# Designing a minibinder for a Bacteroidota response regulator

The target is a response regulator transcription factor from Bacteroidota.

Target sequence: MDQVKGIYDCIIVDDDDLDRLMLLSQVRKYPFLRVAGEFESAMDALEHIKANGEPDVLLLDVDMPEMSGLELRRQLLPIPACIFVTSHPEFAIDGFESAALDYIVKPLKADRFAKAMQRLEQFLSIHSKAELLDYTLGADTLFIKEGVNRVKLQLYDIVYLEALKDYTGIVTRQKKFNVLSPLGNLLKEPAFRNFVRIHRSYAIQKHYVEEISSRGVKVNEQVLPIGRSYKDSLEELFLK

Starting minibinder: SRVEELFRRMAETSSLEEIKELASQITSKDLARLLQERTPEGDREKADLNVEMVNAWKGLDENPENAKIFAKAARKYLAL

Co-folded model of the target and the binder:
């Protein structure tokens, strides 16, 4: 199944059947969201997340039996976006302390939900761009900022580069990094002079080439396609 | 369905007392089931109507206006 850019998974947790129905129907008005699950309890949501991975968005009622939505949020703080939808305006301060993006007081109104969705969409757009990493170039090194840490890469250790629209995936033997620069722009930098573009979406380094065939270029156990207009670029690989 | 029959009866009366009595025969579970079945994914008009209908149903005992709102929403549901 093809992945569609800009669609974010959300889960809904509310123990009231009608409130959960209202939330589900409202969320489905917004094409940037996909409901990955709806749950009557915090424990059911936790079990789903353990089995299936973390969603991008939480829509939580606060007042639920056994485990409140506030307690659930505290266990799921790495999930970037949380919106509380609840009958209890007195918990709004607690929602702020739980890094909630918005706090909606029931009864739910479509126009208030629309405002929350505008904030959510803007937040997710910015958050997605923040996952694209800042970098700086040295003569033969690349420094990538990953949270509070800086990762130093020798350019020699980069197996291949992959174009991903406005950004480039930098693939090493250990890990992949996504940086906010189009592939073509990176390849114009003097530091990247030893990379050979083999496809509109791929550039490789010669010392990682294991095999060149009609199926593509094999680098580090990966076979990458060769673009029709890039075949002349590969002549240099054969001569060296 | 039983809920749709009750909706039809609400549409035939202007008595708030009759509307409240008819609505009281609807359980939250049955209402949720009907609304889920009758709201196709992406139907913005029905999604908004669901919110109006549920809020009115939950507030029937709090404000007489909610009986009017619920009956009007039920009529819209039958027309769609």
């Amino acid at each position: 199944m093809d992945q569609v850019k800009g669609i974010y998974d959300c889960i809904i947790v509310d123990d009231d059947d009608l409130d959960r129905l209202m939330l589900l129907s409202q969320v489905r008005k917004y094409p940037f969201l996909r409901v990955a699950g709806e749950f009557e309890s915090a424990m059911d949501a936790l079990e789903h997340i353990k089995a299936n991975g973390e969603p991008d968005v939480l829509l939580l009622d606060v007042d639920m039996p056994e485990m409140s939505g506030l307690e659930l949020r505290r266990q799921l703080l790495p999930i970037p976006a949380c919106i509380f939808v609840t009958s209890h305006p007195e918990f709004a301060i607690d929602g702020f302390e739980s890094a909630a993006l918005d706090y909606i007081v029931k009864p739910l109104k479509a126009d208030r939900f629309a405002k929350a969705m505008q904030r959510l969409e803007q937040f997710l757009s910015i958050h997605s761009k923040a996952e694209l990493l800042d970098y700086t170039l040295g003569a033969d090194t690349l420094f990538i900022k990953e949270g509070v840490n800086r990762v130093k890469l020798q350019l020699y250790d980069i197996v291949y580069l992959e174009a991903l629209k406005d950004y480039t995936g930098i693939v090493t033997r250990q890990k992949k990094f996504n940086v906010l620069s189009p592939l073509g722009n990176l390849l114009k930098e003097p530091a990247f002079r030893n990379f050979v573009r083999i496809h509109r979406s791929y550039a490789i380094q010669k010392h990682y080439v294991e095999e060149i065939s009609s199926r593509g270029v094999k680098v580090n156990e990966q076979v990458l396609p060769i673009g029709r207009s890039y075949k002349d670029s590969l002549e240099e690989l054969f001569l060296k | 369905s039983r809920v749709e029959e009750l909706f039809r009866r609400m549409a035939e009366t202007s008595s708030l007392e009759e509307i409240k009595e008819l609505a009281s025969q609807i359980t939250s579970k049955d209402l949720a089931r009907l609304l889920q079945e009758r709201t196709p994914e992406g139907d913005r008009e029905k999604a908004d109507l669901n919110v109006e209908m549920v809020n009115a149903w939950k507030g029937l005992d709090e404000n007489p206006e909610n009986a009017k709102i619920f009956a009007k929403a039920a009529r819209k549901y039958l027309a769609l």

Every effect on binding described here, like every structure, comes from computation rather than experiment.

Step 1. Does Thr39Met favour or disfavour binding to the target? Prediction: it favours binding. Thr39, in the binder's loop between helices 3 and 4, only grazes target Ser25. Methionine reaches target Leu21, Leu24 and Ser25, and binder Pro40 also settles against Ser25. The longer nonpolar side chain probably covers the leucines well enough to outweigh some packing lost along helix 3. This variant becomes the parent, the design on which further substitutions are made.

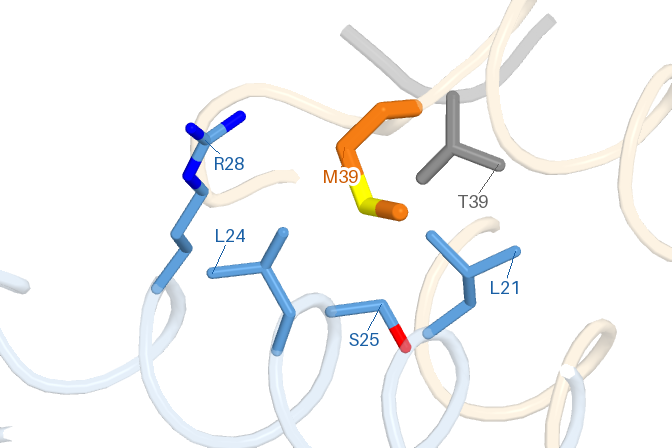
Thr39Met, with the old side chain in gray, the new one in orange, and target Leu21, Leu24, Ser25 and Arg28 in blue. Throughout, dashed lines are the polar contacts of just the one model drawn; only those that persist from model to model count as bonds in the text.

Step 2. What does Gln36Met do to affinity for the target? Prediction: it leaves affinity about unchanged. At this position in helix 3, glutamine and methionine both lie against target Leu21. A more hydrophobic side chain of similar length finds no new partner, which may be why it adds nothing. The parent keeps Gln36.

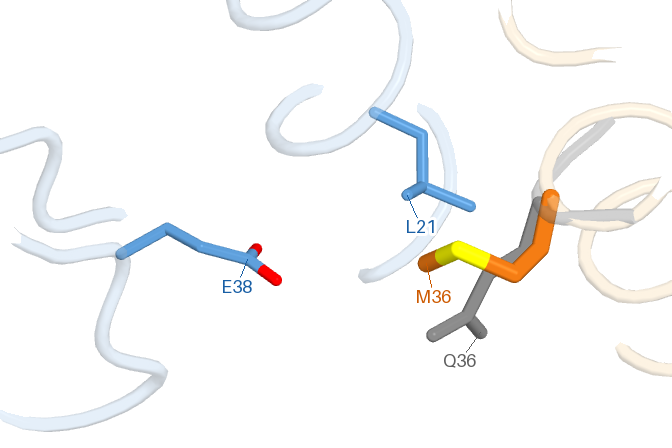
Gln36Met, shown with target Leu21 and Glu38.

Step 3. Is Asp48Leu + Val51Glu tolerated without loss of affinity? Prediction: no, much affinity is lost. In the parent's helix 4, Asp48 hydrogen-bonds to target Gln26 and forms a salt bridge with Lys29, while binder Val51 touches target Met22 and Gln26. The variant cannot be placed reliably on the target. Removing a paired charge could be responsible, as could adding a charge beside nonpolar Met22. Neither substitution is kept.

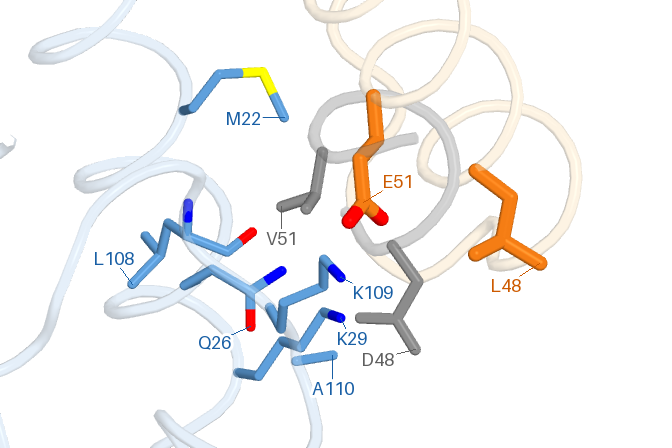
Asp48Leu + Val51Glu among target Met22, Gln26, Lys29 and Leu108.

Step 4. How does the Gln36Phe variant compare with the parent in affinity? Prediction: it falls far short. Phenylalanine meets target Leu21, as glutamine does. Elsewhere, binder Ser28 gains contact with target Leu18 and binder Arg44 hydrogen-bonds to the backbone of target Lys29, but binder Glu41 loses its salt bridge to target Arg28. The rigid ring may shift the binder enough to part those charges. Gln36 stays.

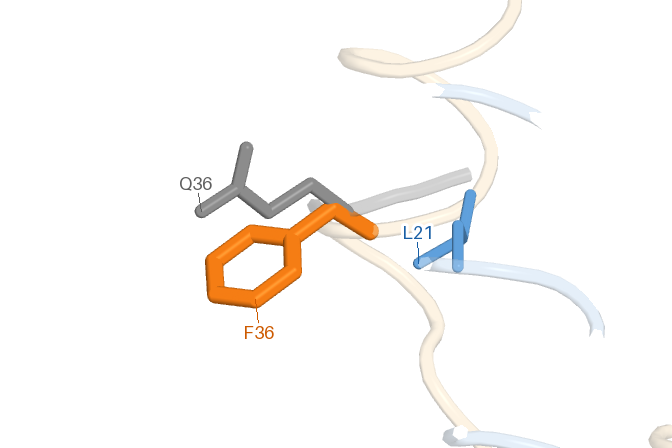
Gln36Phe beside target Leu21.

Step 5. Is Glu41Thr + Val54Ile an upgrade over the parent for binding? Prediction: no, it is a downgrade. In the loop, Thr41 merely brushes target Arg28, where glutamate forms a salt bridge. In helix 4, Ile54 keeps valine's contacts with target Leu18 and Met22. Binder Ser28, Leu35 and Arg44 gain contacts, but Met39 leaves target Leu24 and Pro40 leaves target Ser25. A loosened loop is a plausible cause, though the effects of the two substitutions cannot be separated. Both are dropped.

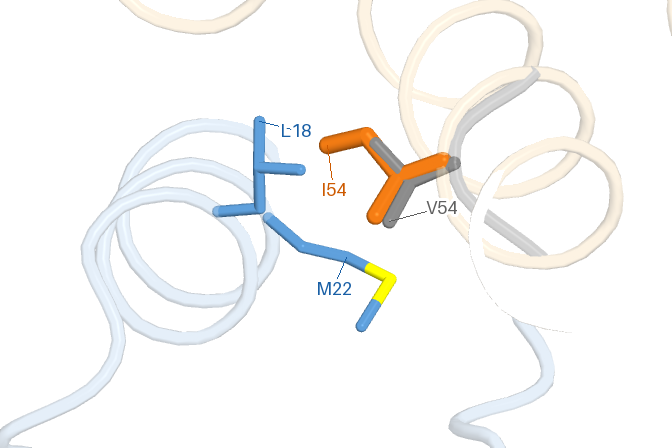
Val54Ile with target Leu18 and Met22.

Step 6. Does the Met39Trp + Arg44Gln variant bind less well than the parent? Prediction: yes, far less well. Trp39 gives up methionine's packing against target Leu21, Leu24 and Ser25 and only skims Arg28. In helix 4, Gln44 rests on target Lys29, as arginine does. Binder Pro40 also loses its contact, and Glu41 its salt bridge. Tryptophan may be too bulky for methionine's site, although Gln44 could contribute. The parent is unchanged.

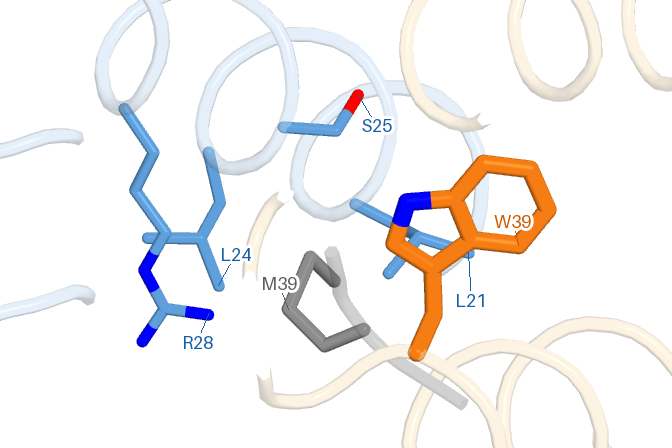
Met39Trp with target Leu21, Leu24, Ser25 and Arg28.

Step 7. Is binding favoured or disfavoured by Val51Leu? Prediction: it is favoured. From helix 4, valine touches target Met22 and Gln26. Leucine keeps both and extends to Leu108, Lys109 and Ala110, while binder Asn50 picks up contact with target Met22. The extra reach appears to let one nonpolar side chain bridge two separate stretches of the target. Leu51 joins Met39 in the parent.

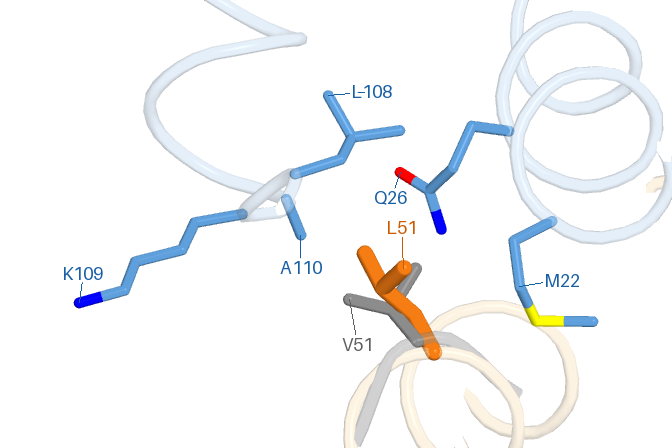
Val51Leu among target Met22, Gln26, Leu108, Lys109 and Ala110.

Step 8. What happens to affinity with Leu31Gln? Prediction: it drops sharply. Leu31, in helix 3, lies against target Leu18, and with glutamine there no dependable bound arrangement emerges. A polar amide is probably a poor partner for that leucine, which cannot replace the hydrogen bonds the amide makes with water. The substitution is discarded.

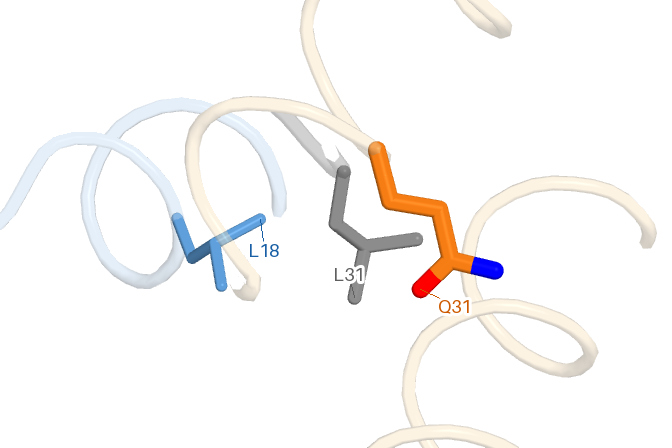
Leu31Gln near target Leu18, with the variant superimposed on the parent's pose.

Step 9. Can the binder take Asp48His without losing affinity? Prediction: no, the loss is large. Aspartate links helix 4 to target Gln26 and Lys29, whereas the histidine variant's position on the target is uncertain. Histidine is larger and mostly uncharged, so it is unlikely to replace the salt bridge. With step 3, this suggests that the small acidic side chain matters. Asp48 remains.

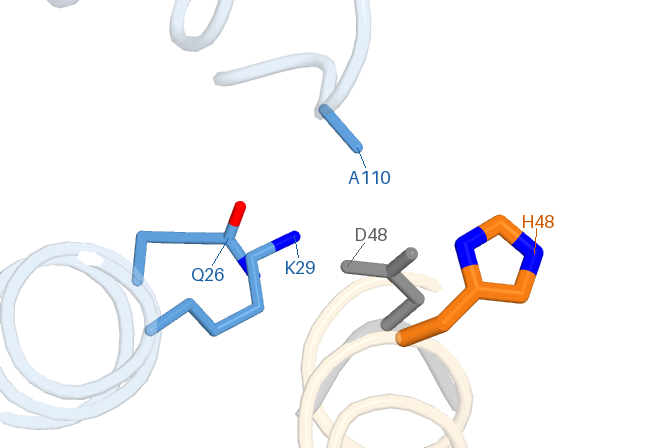
Asp48His with target Gln26, Lys29 and Ala110.

Step 10. Where does the Leu51Tyr variant stand against the parent in affinity? Prediction: far below it. Leu51 sits between target Met22 and Gln26 and the stretch from Leu108 to Ala110. The tyrosine variant yields no trustworthy complex, so its contacts are unknown. A space that suits leucine better than valine may still be too tight for an aromatic ring tipped with a hydroxyl. The parent keeps Leu51.

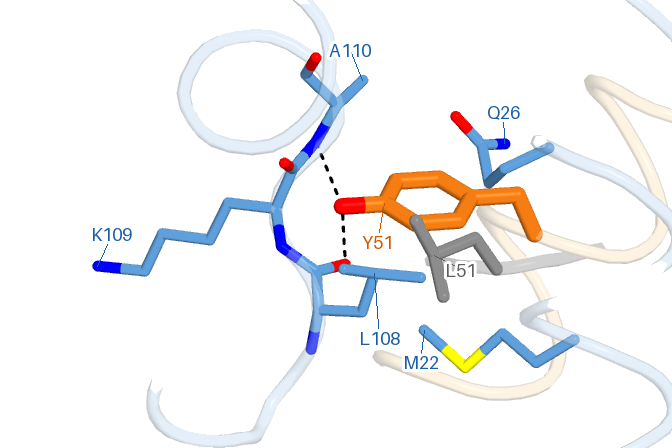
Leu51Tyr among target Met22, Gln26, Leu108, Lys109 and Ala110.

Step 11. Does Leu31Phe + Gln36Glu upgrade the parent's binding? Prediction: yes, it is an upgrade. Both helix 3 positions keep their partners, target Leu18 for residue 31 and target Leu21 for residue 36, so the contacts do not explain the gain. Phenylalanine might cover Leu18 more fully, and glutamate adds a charge while keeping glutamine's shape, but neither can be credited alone. Both pass into the parent.

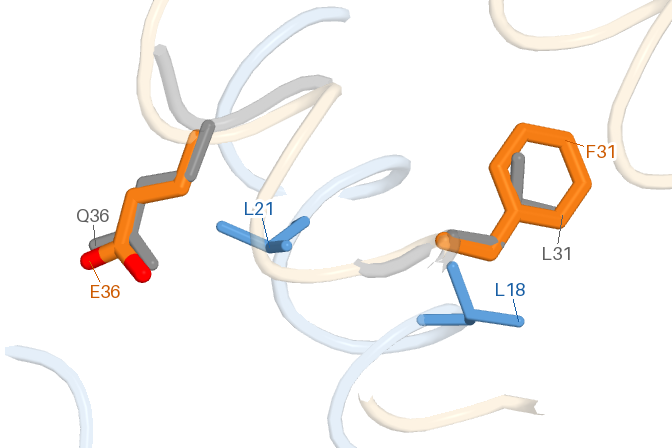
Leu31Phe + Gln36Glu with target Leu18 and Leu21.

Step 12. Does the Gly42Ala variant bind more weakly than the parent? Prediction: yes, much more weakly. Gly42, in the loop, makes only glancing contact with target Arg28 and Lys29, yet the alanine variant has no reliable placement. Glycine can adopt backbone angles that other residues resist, so an added methyl group may distort the loop or crowd the target. Gly42 is retained.

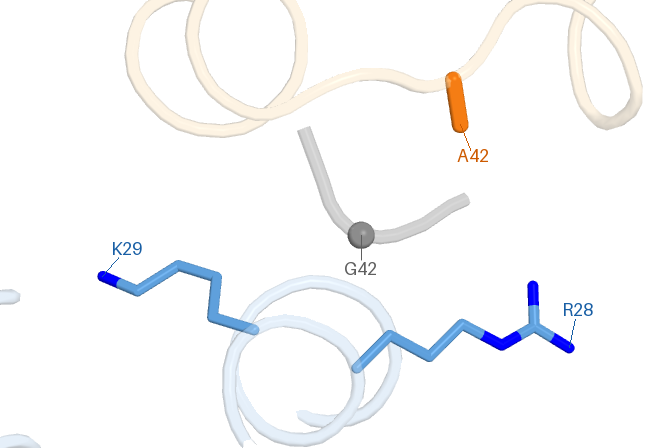
Gly42Ala near target Arg28 and Lys29, with the variant overlaid on the parent's pose.

Step 13. Does Glu41Met work for or against binding? Prediction: strongly against it. Glutamate's salt bridge to target Arg28 gives way to a faint touch. Binder Met39 loses target Leu24, Pro40 loses target Ser25, and the backbone of Ala47 loses its hydrogen bond to target Gln26. The same loop contacts disappear in step 5, suggesting that the charge pair holds the loop in place. Glu41 stays.

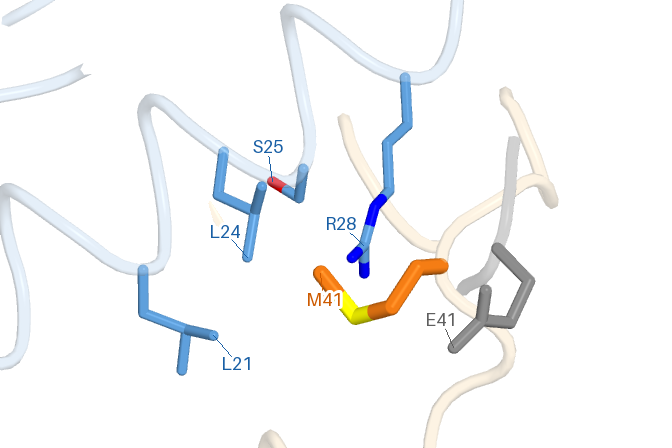
Glu41Met with target Leu21, Leu24, Ser25 and Arg28.

Step 14. What does Phe31Val do to affinity? Prediction: it lowers it greatly. Valine still touches target Leu18, but binder Ala32 loses that same partner and binder Asn50 parts from target Met22. Taken with step 8, this implies that position 31 needs size as well as nonpolar character. Valine's branching close to the backbone may also suit helix 3 poorly. The parent keeps Phe31.

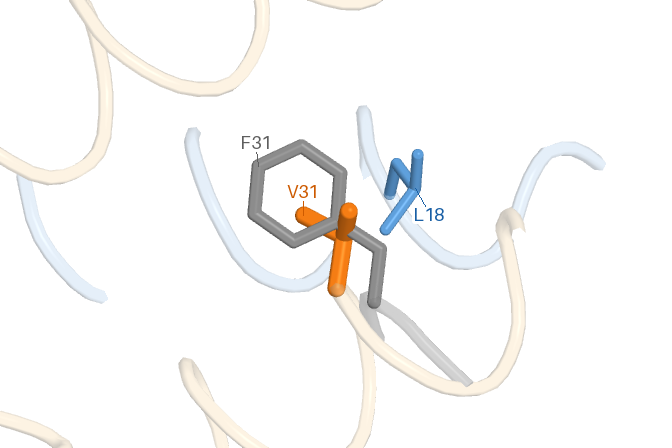
Phe31Val beside target Leu18.

Step 15. Is Ala32Ile + Ala47Leu tolerated with no cost in affinity? Prediction: no, the cost is large. In helix 3, Ile32 adds target Asp17 and Leu21 to alanine's contact with Leu18, and binder Leu35 gains target Met22. In helix 4, Leu47 still meets target Ser25 and Lys29 but loses the backbone hydrogen bond to Gln26. Binder Pro40 and Lys58 also lose packing against target Ser25 and Leu18, respectively. Either larger side chain may prop the surfaces apart despite the new contacts. Neither is kept.

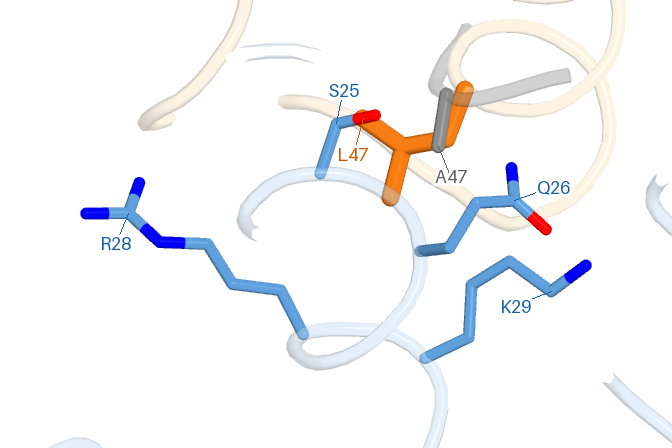
Ala47Leu with target Ser25, Gln26, Arg28 and Lys29.

The best design is the parent from step 11, carrying Leu31Phe + Gln36Glu + Thr39Met + Val51Leu. It is predicted to bind far better than the starting minibinder, and its interface is modelled with confidence.

Final sequence: SRVEELFRRMAETSSLEEIKELASQITSKDFARLLEERMPEGDREKADLNLEMVNAWKGLDENPENAKIFAKAARKYLAL

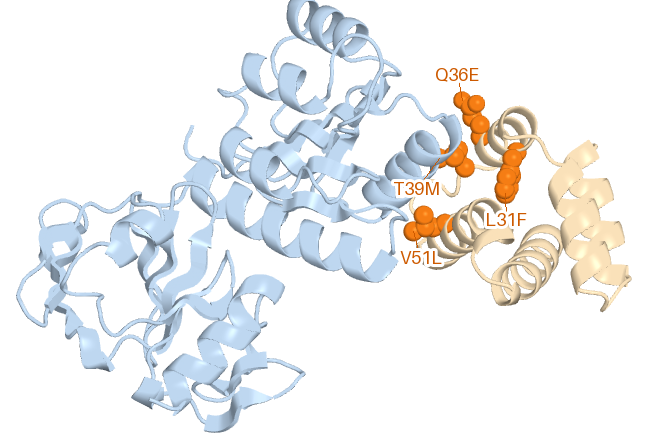
The whole final complex, with the target in pale blue, the binder in pale orange and the side chains that differ from the start as orange spheres.

Against this target, the predictions favour well-fitted nonpolar cover for the helix bearing Leu18, Leu21, Met22 and Leu24. On the binder, that means a flexible methionine at 39, a leucine at 51 that also reaches target Leu108 to Ala110, and a large hydrophobic residue at 31, with phenylalanine doing best in the company of Glu36. Binder Val54 and Trp57 complete the cover.

They also favour keeping the polar links around this patch: binder Glu41 with target Arg28, and binder Asp48 with target Gln26 and Lys29. Binder Lys58 pairs with target Asp16 and Asp19, and binder Asn55 hydrogen-bonds to the backbone of target Leu108, though neither position is varied here.

The predictions argue against removing the acids at binder positions 41 and 48, replacing Gly42 even with alanine, putting a polar or short side chain at 31, or placing an aromatic ring at 36 or 51. Tryptophan at 39, glutamate at 51 and extra bulk at 32 and 47 also look unpromising, although each is seen only alongside another substitution.